Redesigning a nanobody against H+-ATPase subunit F

Our target was subunit F of an archaeal/vacuolar-type H+-ATPase: MQFYVISDNIDTRMGMRLAGIDGVVVHEEEEVRNALRNALANRSIGVILMTEKLVRLCDSFVYDIKLNRKTPLIVEIPDRHGTSQITQTISRYVSDAIGVTI

Our starting binder was this nanobody, numbered sequentially along its chain: QVQLVESGGGSVQAGGSLRLSCAASGRTDSIDEYAWFRQAPGKERENVAVIDLRYGKTYYAESVKGRFTISRDNAKNTVYLQMNSLKPEDTAVYYCAARTGPLALYGPNDDAYYWGQGTQVTVSS

Predicted complex (target, then binder):
């Protein structure tokens, strides 16, 4: 089971990269839709981390996944993080959300 | 703390209708999502309907879309699930759920919700 991050900002993407989590930085609704489709096509991805702004941008698609699929789990993470503790802050959010230490 | 109390469950013949109610009390001003879940015997709990207070939208699982309607009476802190065209497959314990806080989860994660006690819905052939 792999994690994947879809972020609207580079700080979140780089923080996740340091934690060994692959992902993308995107900004427009169609880019987010494509990132989600690509992640859904990869059955190794069990958890998608999405920044709050992008969940709001594509809320219909995110909820369709939530309600109609057993996998992946989509975790909404806060948009901006301070750069000094980015990796540990993101790891804490994920651990709190799914009960698994990264 | 948030407390949720469901009511309105019961038995009905296929094709019939039921309306479930969920009364919320406690610190309800911090709630940003209400949902209905159901669990049939021997199956995992599934999310069937969501009302998202942050975005003002409703969402439905494919299995109930067009038949179930989630709604809210803000003045009474009450959420409803109108269930029409009921099928035997809808037989389950139905749970009201509410979520607070900034971290939203989109998938089966029971720890993020406050839960009601559940109400039984039985649909006979």
């Amino acid at each position: 089971m792999q994690f994947y991050v879809i972020s609207d900002n580079i700080d979140t993407r780089m923080g996740m990269r340091l934690a060994g989590i692959d992902g993308v930085v995107v900004h427009e609704e169609e880019e987010v839709r494509n990132a989600l489709r690509n992640a859904l096509a990869n059955r190794s991805i069990g958890v998608i981390l999405m920044t709050e702004k992008l969940v709001r941008l594509c809320d219909s698609f995110v909820y369709d996944i939530k309600l109609n699929r057993k996998t992946p789990l989509i975790v909404e993470i806060p948009d901006r993080h301070g750069t000094s503790q980015i990796t540990q802050t993101i790891s804490r959010y994920v651990s709190d959300a799914i009960g698994v230490t990264i | 703390q948030v407390q949720l109390v469901e009511s309105g469950g019961g038995s009905v013949q296929a094709g019939g209708s039921l309306r479930l109610s969920c009364a919320a009390s406690g610190r309800t001003d911090s709630i940003d999502e209400y949902a209905w879940f159901r669990q049939a015997p021997g199956k995992e709990r599934e999310n069937v309907a969501v009302i998202d207070l942050r975005y003002g939208k409703t969402y439905y699982a494919e299995s109930v879309k067009g038949r179930f309607t989630i709604s809210r009476d803000n003045a009474k802190n009450t959420v409803y699930l109108q269930m029409n065209s009921l099928k035997p497959e809808d037989t389950a314990v139905y749970y009201c759920a509410a979520r607070t806080g900034p971290l939203a989860l989109y998938g089966p994660n029971d720890d993020a919700y406050y839960w009601g006690q559940g109400t039984q819905v039985t649909v006979s052939s």

Every structure and outcome here came from a model's prediction, and none from an experiment.

We begin with L105R, in the binder's CDR3 loop, which the model found about as likely to bind as the start. Leucine had rested against target V75, while arginine found no steady partner, suggesting that this hydrophobic contact was dispensable. The replacement was not kept.

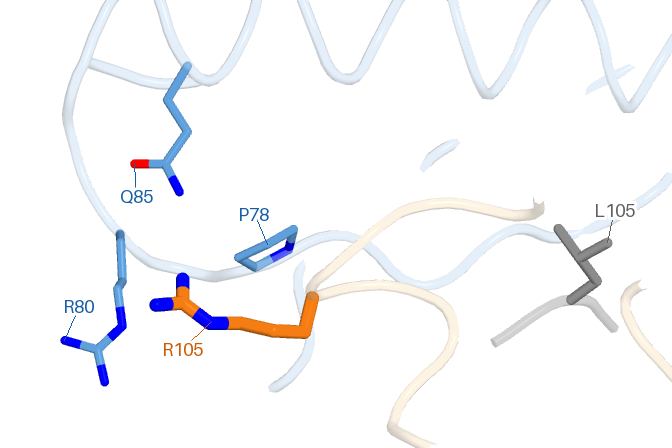
L105R near target P78, R80 and Q85, with the old side chain gray, the new one orange and target residues blue. Only one of the repeated predictions is pictured each time, with dashes for its possible hydrogen bonds; the description keeps to bonds found in a majority of the models.

V50Y, in CDR2, made binding less likely, by the model. The small valine had sat against target Y63. With tyrosine the binder could not be placed reliably, perhaps because a ring needed more room than the site offered.

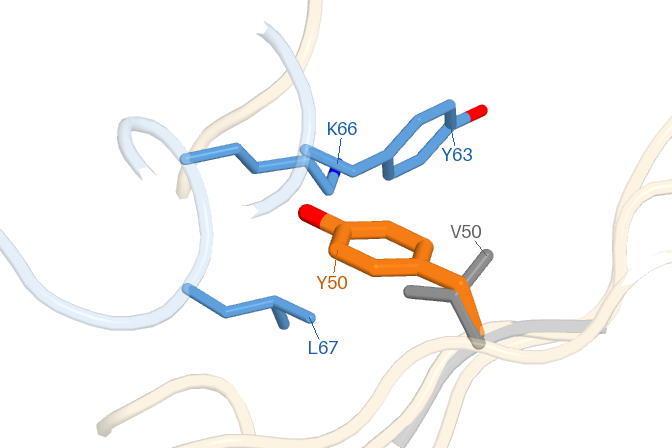
V50Y overlaid on the earlier pose, beside target Y63, K66 and L67.

D52E/Y55N/Y59L/G107P was predicted to be far less likely to bind. In CDR2, D52 and Y59 had hydrogen-bonded to target Y63 and D59 respectively, and binder Y55 had leaned on target R56 and D59. CDR3's G107 had only grazed the surface. No dependable pose emerged, and no single replacement could be blamed.

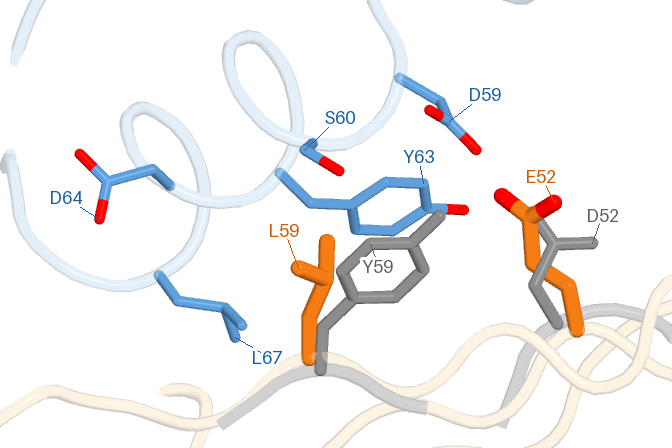
Y59L and D52E on the earlier pose, near target D59 and Y63.

With V50R, the model judged binding far less likely. Valine's contact with target Y63 again gave way to an uncertain pose. Arginine, like tyrosine, may have been too large, and its charge may also have been unwelcome near target K66.

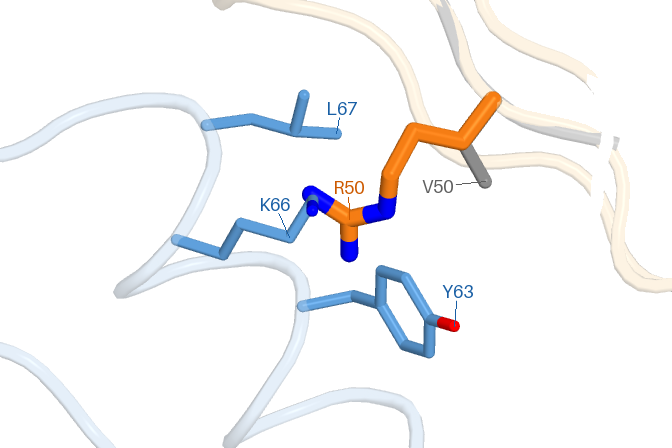
V50R superimposed on the earlier pose, with target Y63, K66 and L67.

Y59M/Y106F lowered the predicted likelihood of binding. In CDR3, Y106 had nestled among target V55, V62, Y63, K66 and I74 while hydrogen-bonding to target E76. Both replacements removed a hydroxyl, so losing the bonds to target D59 and E76 was a plausible cause, though the new pose was too uncertain to confirm it.

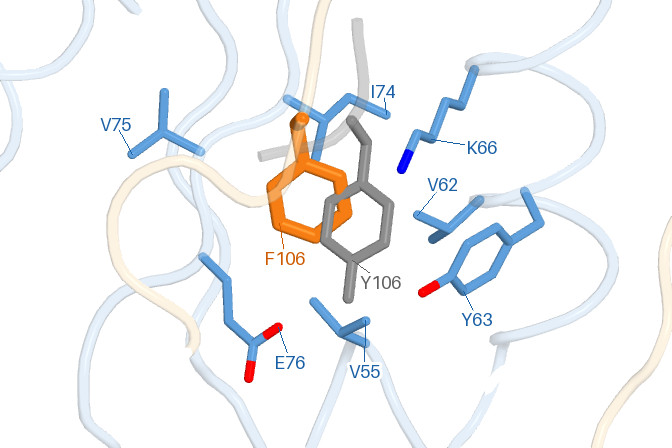
Y106F among target V55, V62, Y63, K66, I74 and E76.

R54Q/L103D was much less likely to bind, by the model, and gave no trustworthy pose. Binder R54 had formed a salt bridge with target E76, and binder L103 had lain against target I77, P78 and Y93. Removing a paired charge or bringing a carboxylate to a hydrophobic patch could each have hurt.

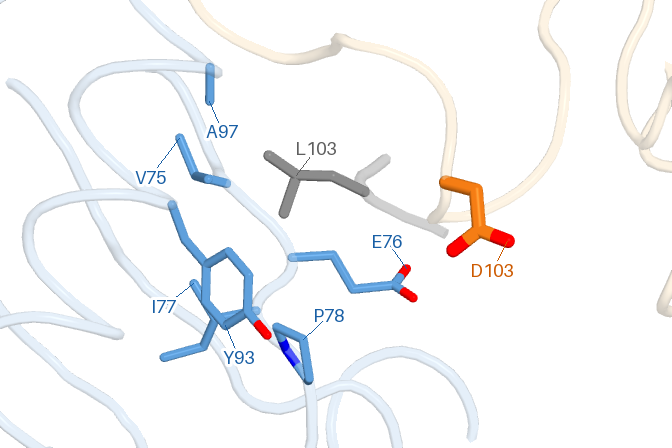
L103D on the earlier pose, near target I77, P78 and Y93.

For R54Y/P108Y, binding was predicted to be less likely. Tyrosine could not reproduce arginine's salt bridge to target E76, and another bulky ring replaced a CDR3 proline that had only brushed target K70. The pose was unresolved, and the two effects could not be separated.

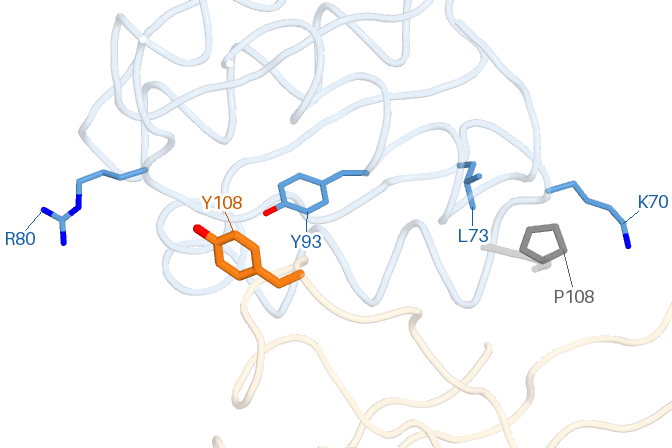
P108Y overlaid on the earlier pose, with target K70, L73, R80 and Y93.

G107E left the modelled chance of binding about the same. Glycine had skimmed target K66 and L73, and glutamate held no lasting contact. The binder shifted, its L103 leaving target I77 and its A104 leaving target E76, while its Y59 settled against target D59. The start remained the best design so far.

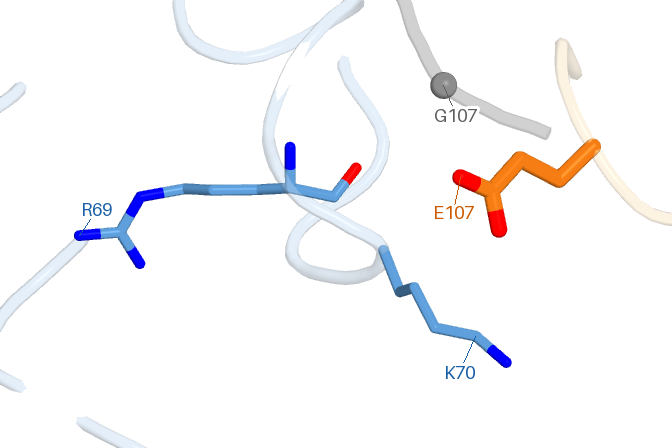
G107E near target R69 and K70, with the old binder laid onto the new pose.

A104Y/D111S, both in CDR3, was more likely to bind, by the model. Tyrosine kept alanine's packing and backbone hydrogen bond with target E76. Serine lightly touched target D96 and A97, where aspartate had made no steady contact. A larger packing surface or less repulsion from target D96 might explain the gain. Both replacements were carried forward.

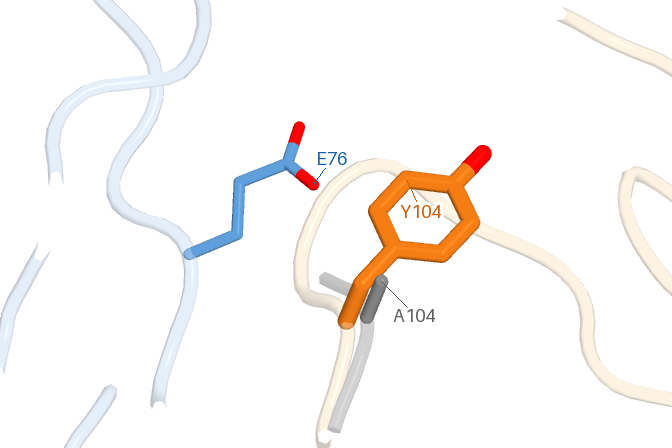
A104Y beside target E76.

Against this new best design so far, Y55P made predicted binding less likely. Tyrosine had covered target R56 and D59, whereas proline engaged neither, and binder R54 now lay near the like charge of target R56. The ring probably helped seat CDR2 on this helix.

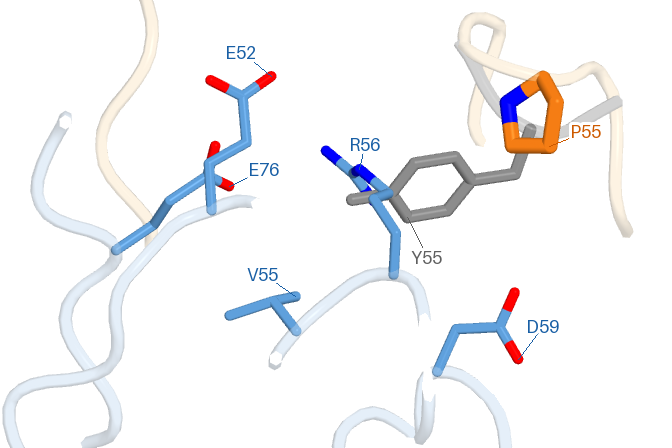
Y55P with target E52, R56 and D59.

The model also rated Y59I/P102D/Y104H/Y106M less likely to bind. The nanobody took a different pose, with its I59 against target M14, L18 and T83. Binder H104 and M106 no longer held target E76 and I74, suggesting that the combination had removed what anchored the original site.

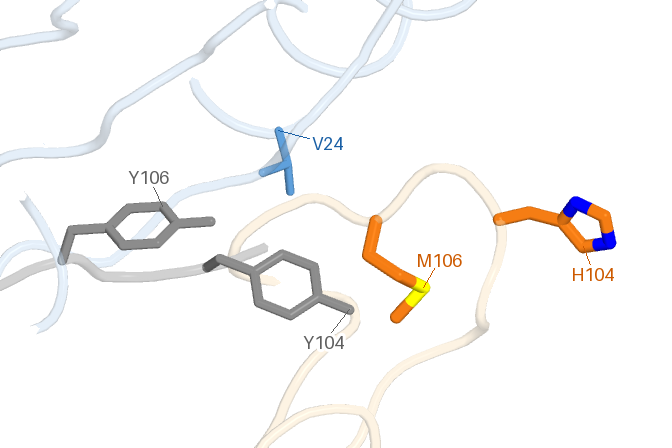
Y106M and Y104H with target V24, the old binder laid onto the new pose.

R54N reduced the likelihood of binding, by the model. In the best design so far, arginine bridged to both E52 and E76 of the target, and the short, neutral asparagine reached neither. Other links went too, including binder E33's salt bridge to target K66, so arginine seemed to steady the wider interface.

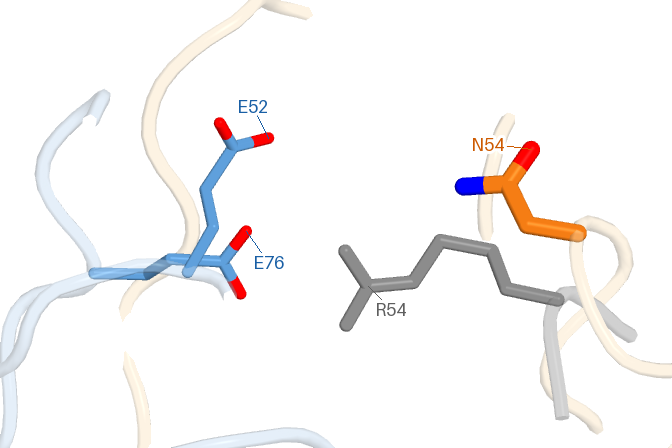
R54N beside target E52 and E76.

Y106I/P108S came out less likely to bind in the prediction. Isoleucine met only target L73 in place of tyrosine's broad network, and serine gave up proline's contact with target K70. Binder Y104 also lost its backbone bond to target E76, as though CDR3 had slipped off that strand.

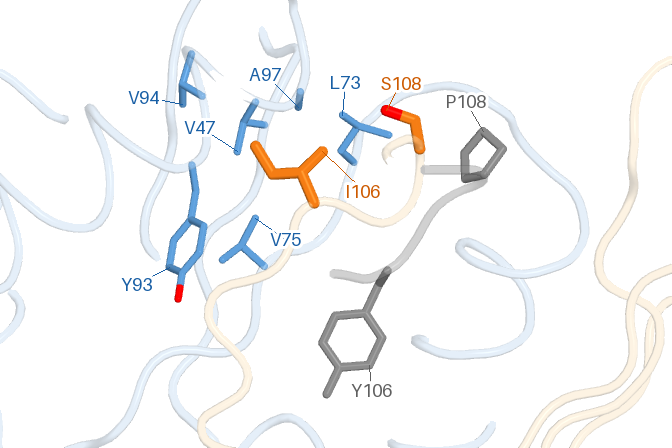
Y106I and P108S near target L73, V75 and A97, with the old binder superimposed.

With Y55H/Y106F, the modelled chance of binding fell. Histidine still touched target R56 but lost target D59, and phenylalanine merely grazed target L73. Both variants containing Y106F had now fared worse, hinting that its hydroxyl mattered, although each carried another replacement.

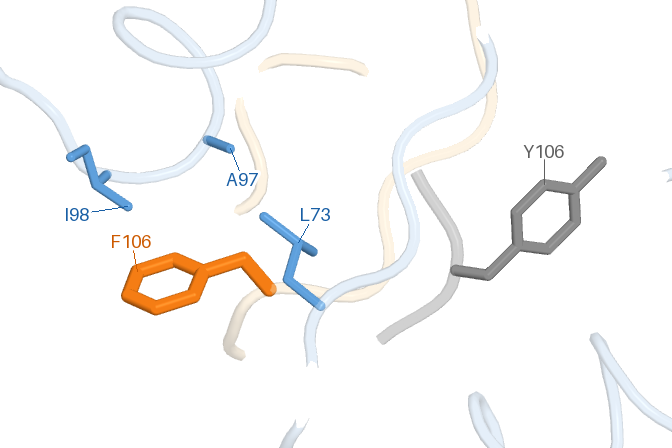
Y106F near target L73, A97 and I98, with the old binder laid onto the new pose.

P102D/N109R made little difference to the predicted likelihood of binding and was not kept. Aspartate lost proline's faint touch on target E76 and P78, and arginine lost asparagine's hydrogen bond to the backbone of target A97. A new bond from binder Y55 to target E52 may have offset these and other losses.

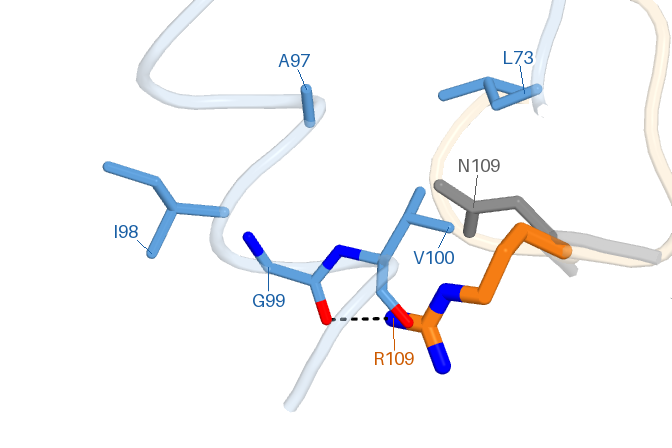
N109R near target A97, I98 and G99.

D52K/Y55N/Y59T/N109E was far less likely to bind, by the model. The old residues had held target R56, D59, Y63 and A97, and the variant found no convincing pose. As in the earlier variant that changed binder positions 52, 55 and 59 together, CDR2 had probably lost its grip on the helix.

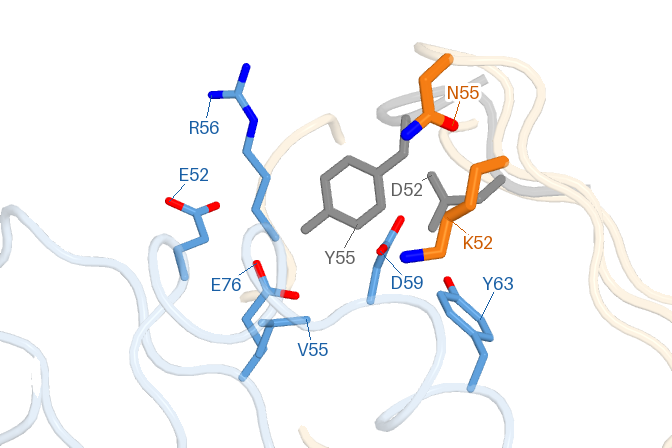
Y55N and D52K on the earlier pose, near target R56, D59 and Y63.

D52N raised the predicted likelihood of binding and was carried forward. Asparagine preserved the hydrogen bond to target Y63, and binder E33 gained packing against that ring. A neutral group of the same size may have suited a surface bearing the target's acidic D59 and E76.

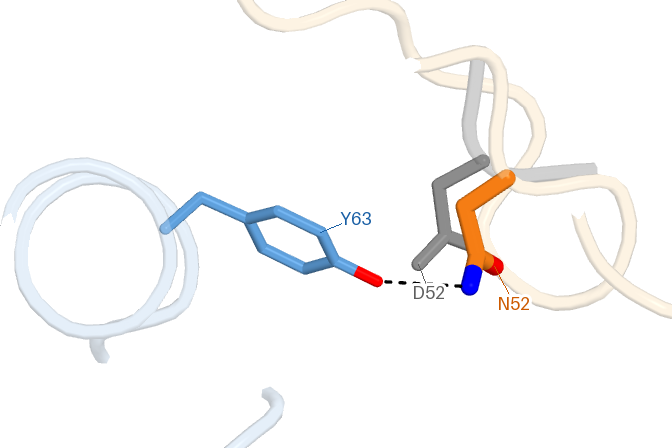
D52N beside target Y63.

D29S/I31V/L105I/P108G was more likely to bind, by the model, and became the best design so far. Positions 29 and 31, in CDR1, had no steady target contact before or after. Binder I105 and G108 only skimmed target V75 and K70, where their predecessors had packed, while binder Y55 gained contact with target Y63. These contacts did not clearly explain the improvement.

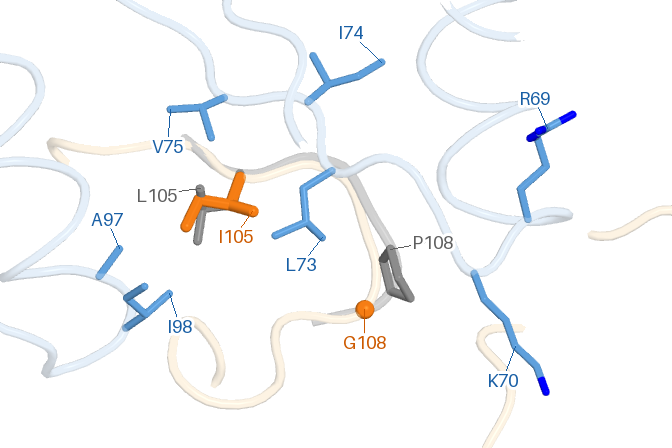
L105I and P108G near target K70, L73, I74 and V75.

N52D/Y104R/G108P/A112L left binding about equally likely in the model and was not adopted. Arginine kept the backbone bond to target E76 and added a salt bridge, proline regained target K70, and leucine found no partner. Aspartate still bonded to target Y63, but binder E33 and Y55 stopped packing against that ring. Gains and losses may have cancelled.

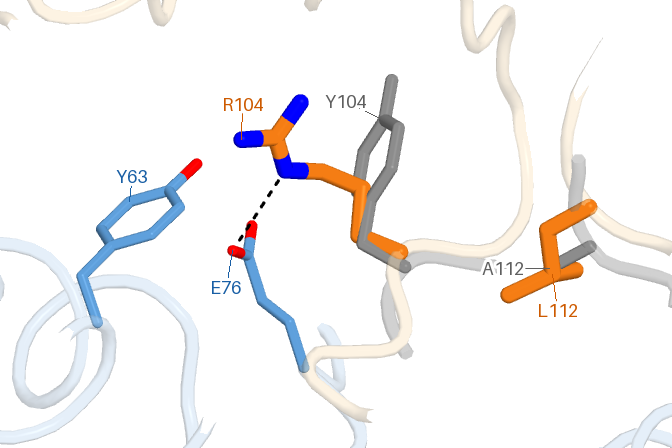
Y104R and A112L with target Y63 and E76.

The best design overall carried D29S/I31V/D52N/A104Y/L105I/P108G/D111S. By the model, it was far more likely to bind than the start, and its interface was predicted with confidence. Its sequence was: QVQLVESGGGSVQAGGSLRLSCAASGRTSSVDEYAWFRQAPGKERENVAVINLRYGKTYYAESVKGRFTISRDNAKNTVYLQMNSLKPEDTAVYYCAARTGPLYIYGGNDSAYYWGQGTQVTVSS

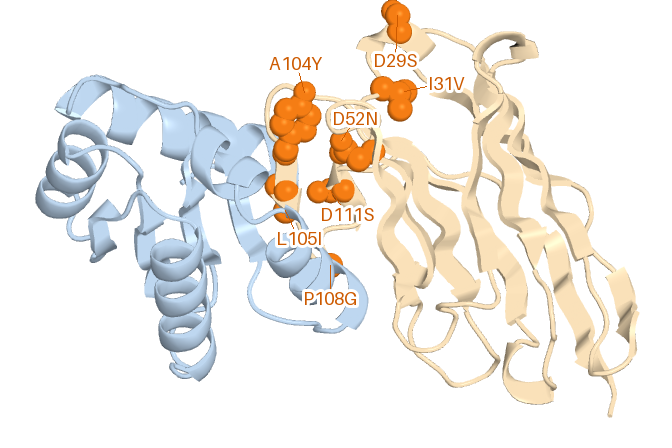
The final complex, with the target pale blue, the binder pale orange and side chains that differ from the start as orange spheres.

So what did this target want? Along its helix, the predictions favored a small valine at binder position 50 and a compact hydrogen-bonding residue at 52, preferably asparagine, both facing target Y63. They favored arginine at binder position 54, pairing with target E52 and E76, and tyrosines at binder positions 55 and 59, lying over target D59 and Y63. The binder's E33 and K57 added salt bridges to target K66 and D59, but were never varied.

Along the target's strand, the predictions favored backbone hydrogen bonds from binder positions 104 and 106 to target E76 and I74. Binder position 104 made its bond as alanine, tyrosine or arginine. Position 106 appeared to need tyrosine, with a ring for the pocket and a hydroxyl for target E76, although it, like position 59, was only replaced alongside other residues. Binder positions 105 and 107 were more forgiving.

The predictions argued against bulky residues at binder position 50, losing the positive charge at 54, proline at 55 and, less certainly, an acid in place of the hydrophobic L103. They favored designs that kept hold of helix and strand together.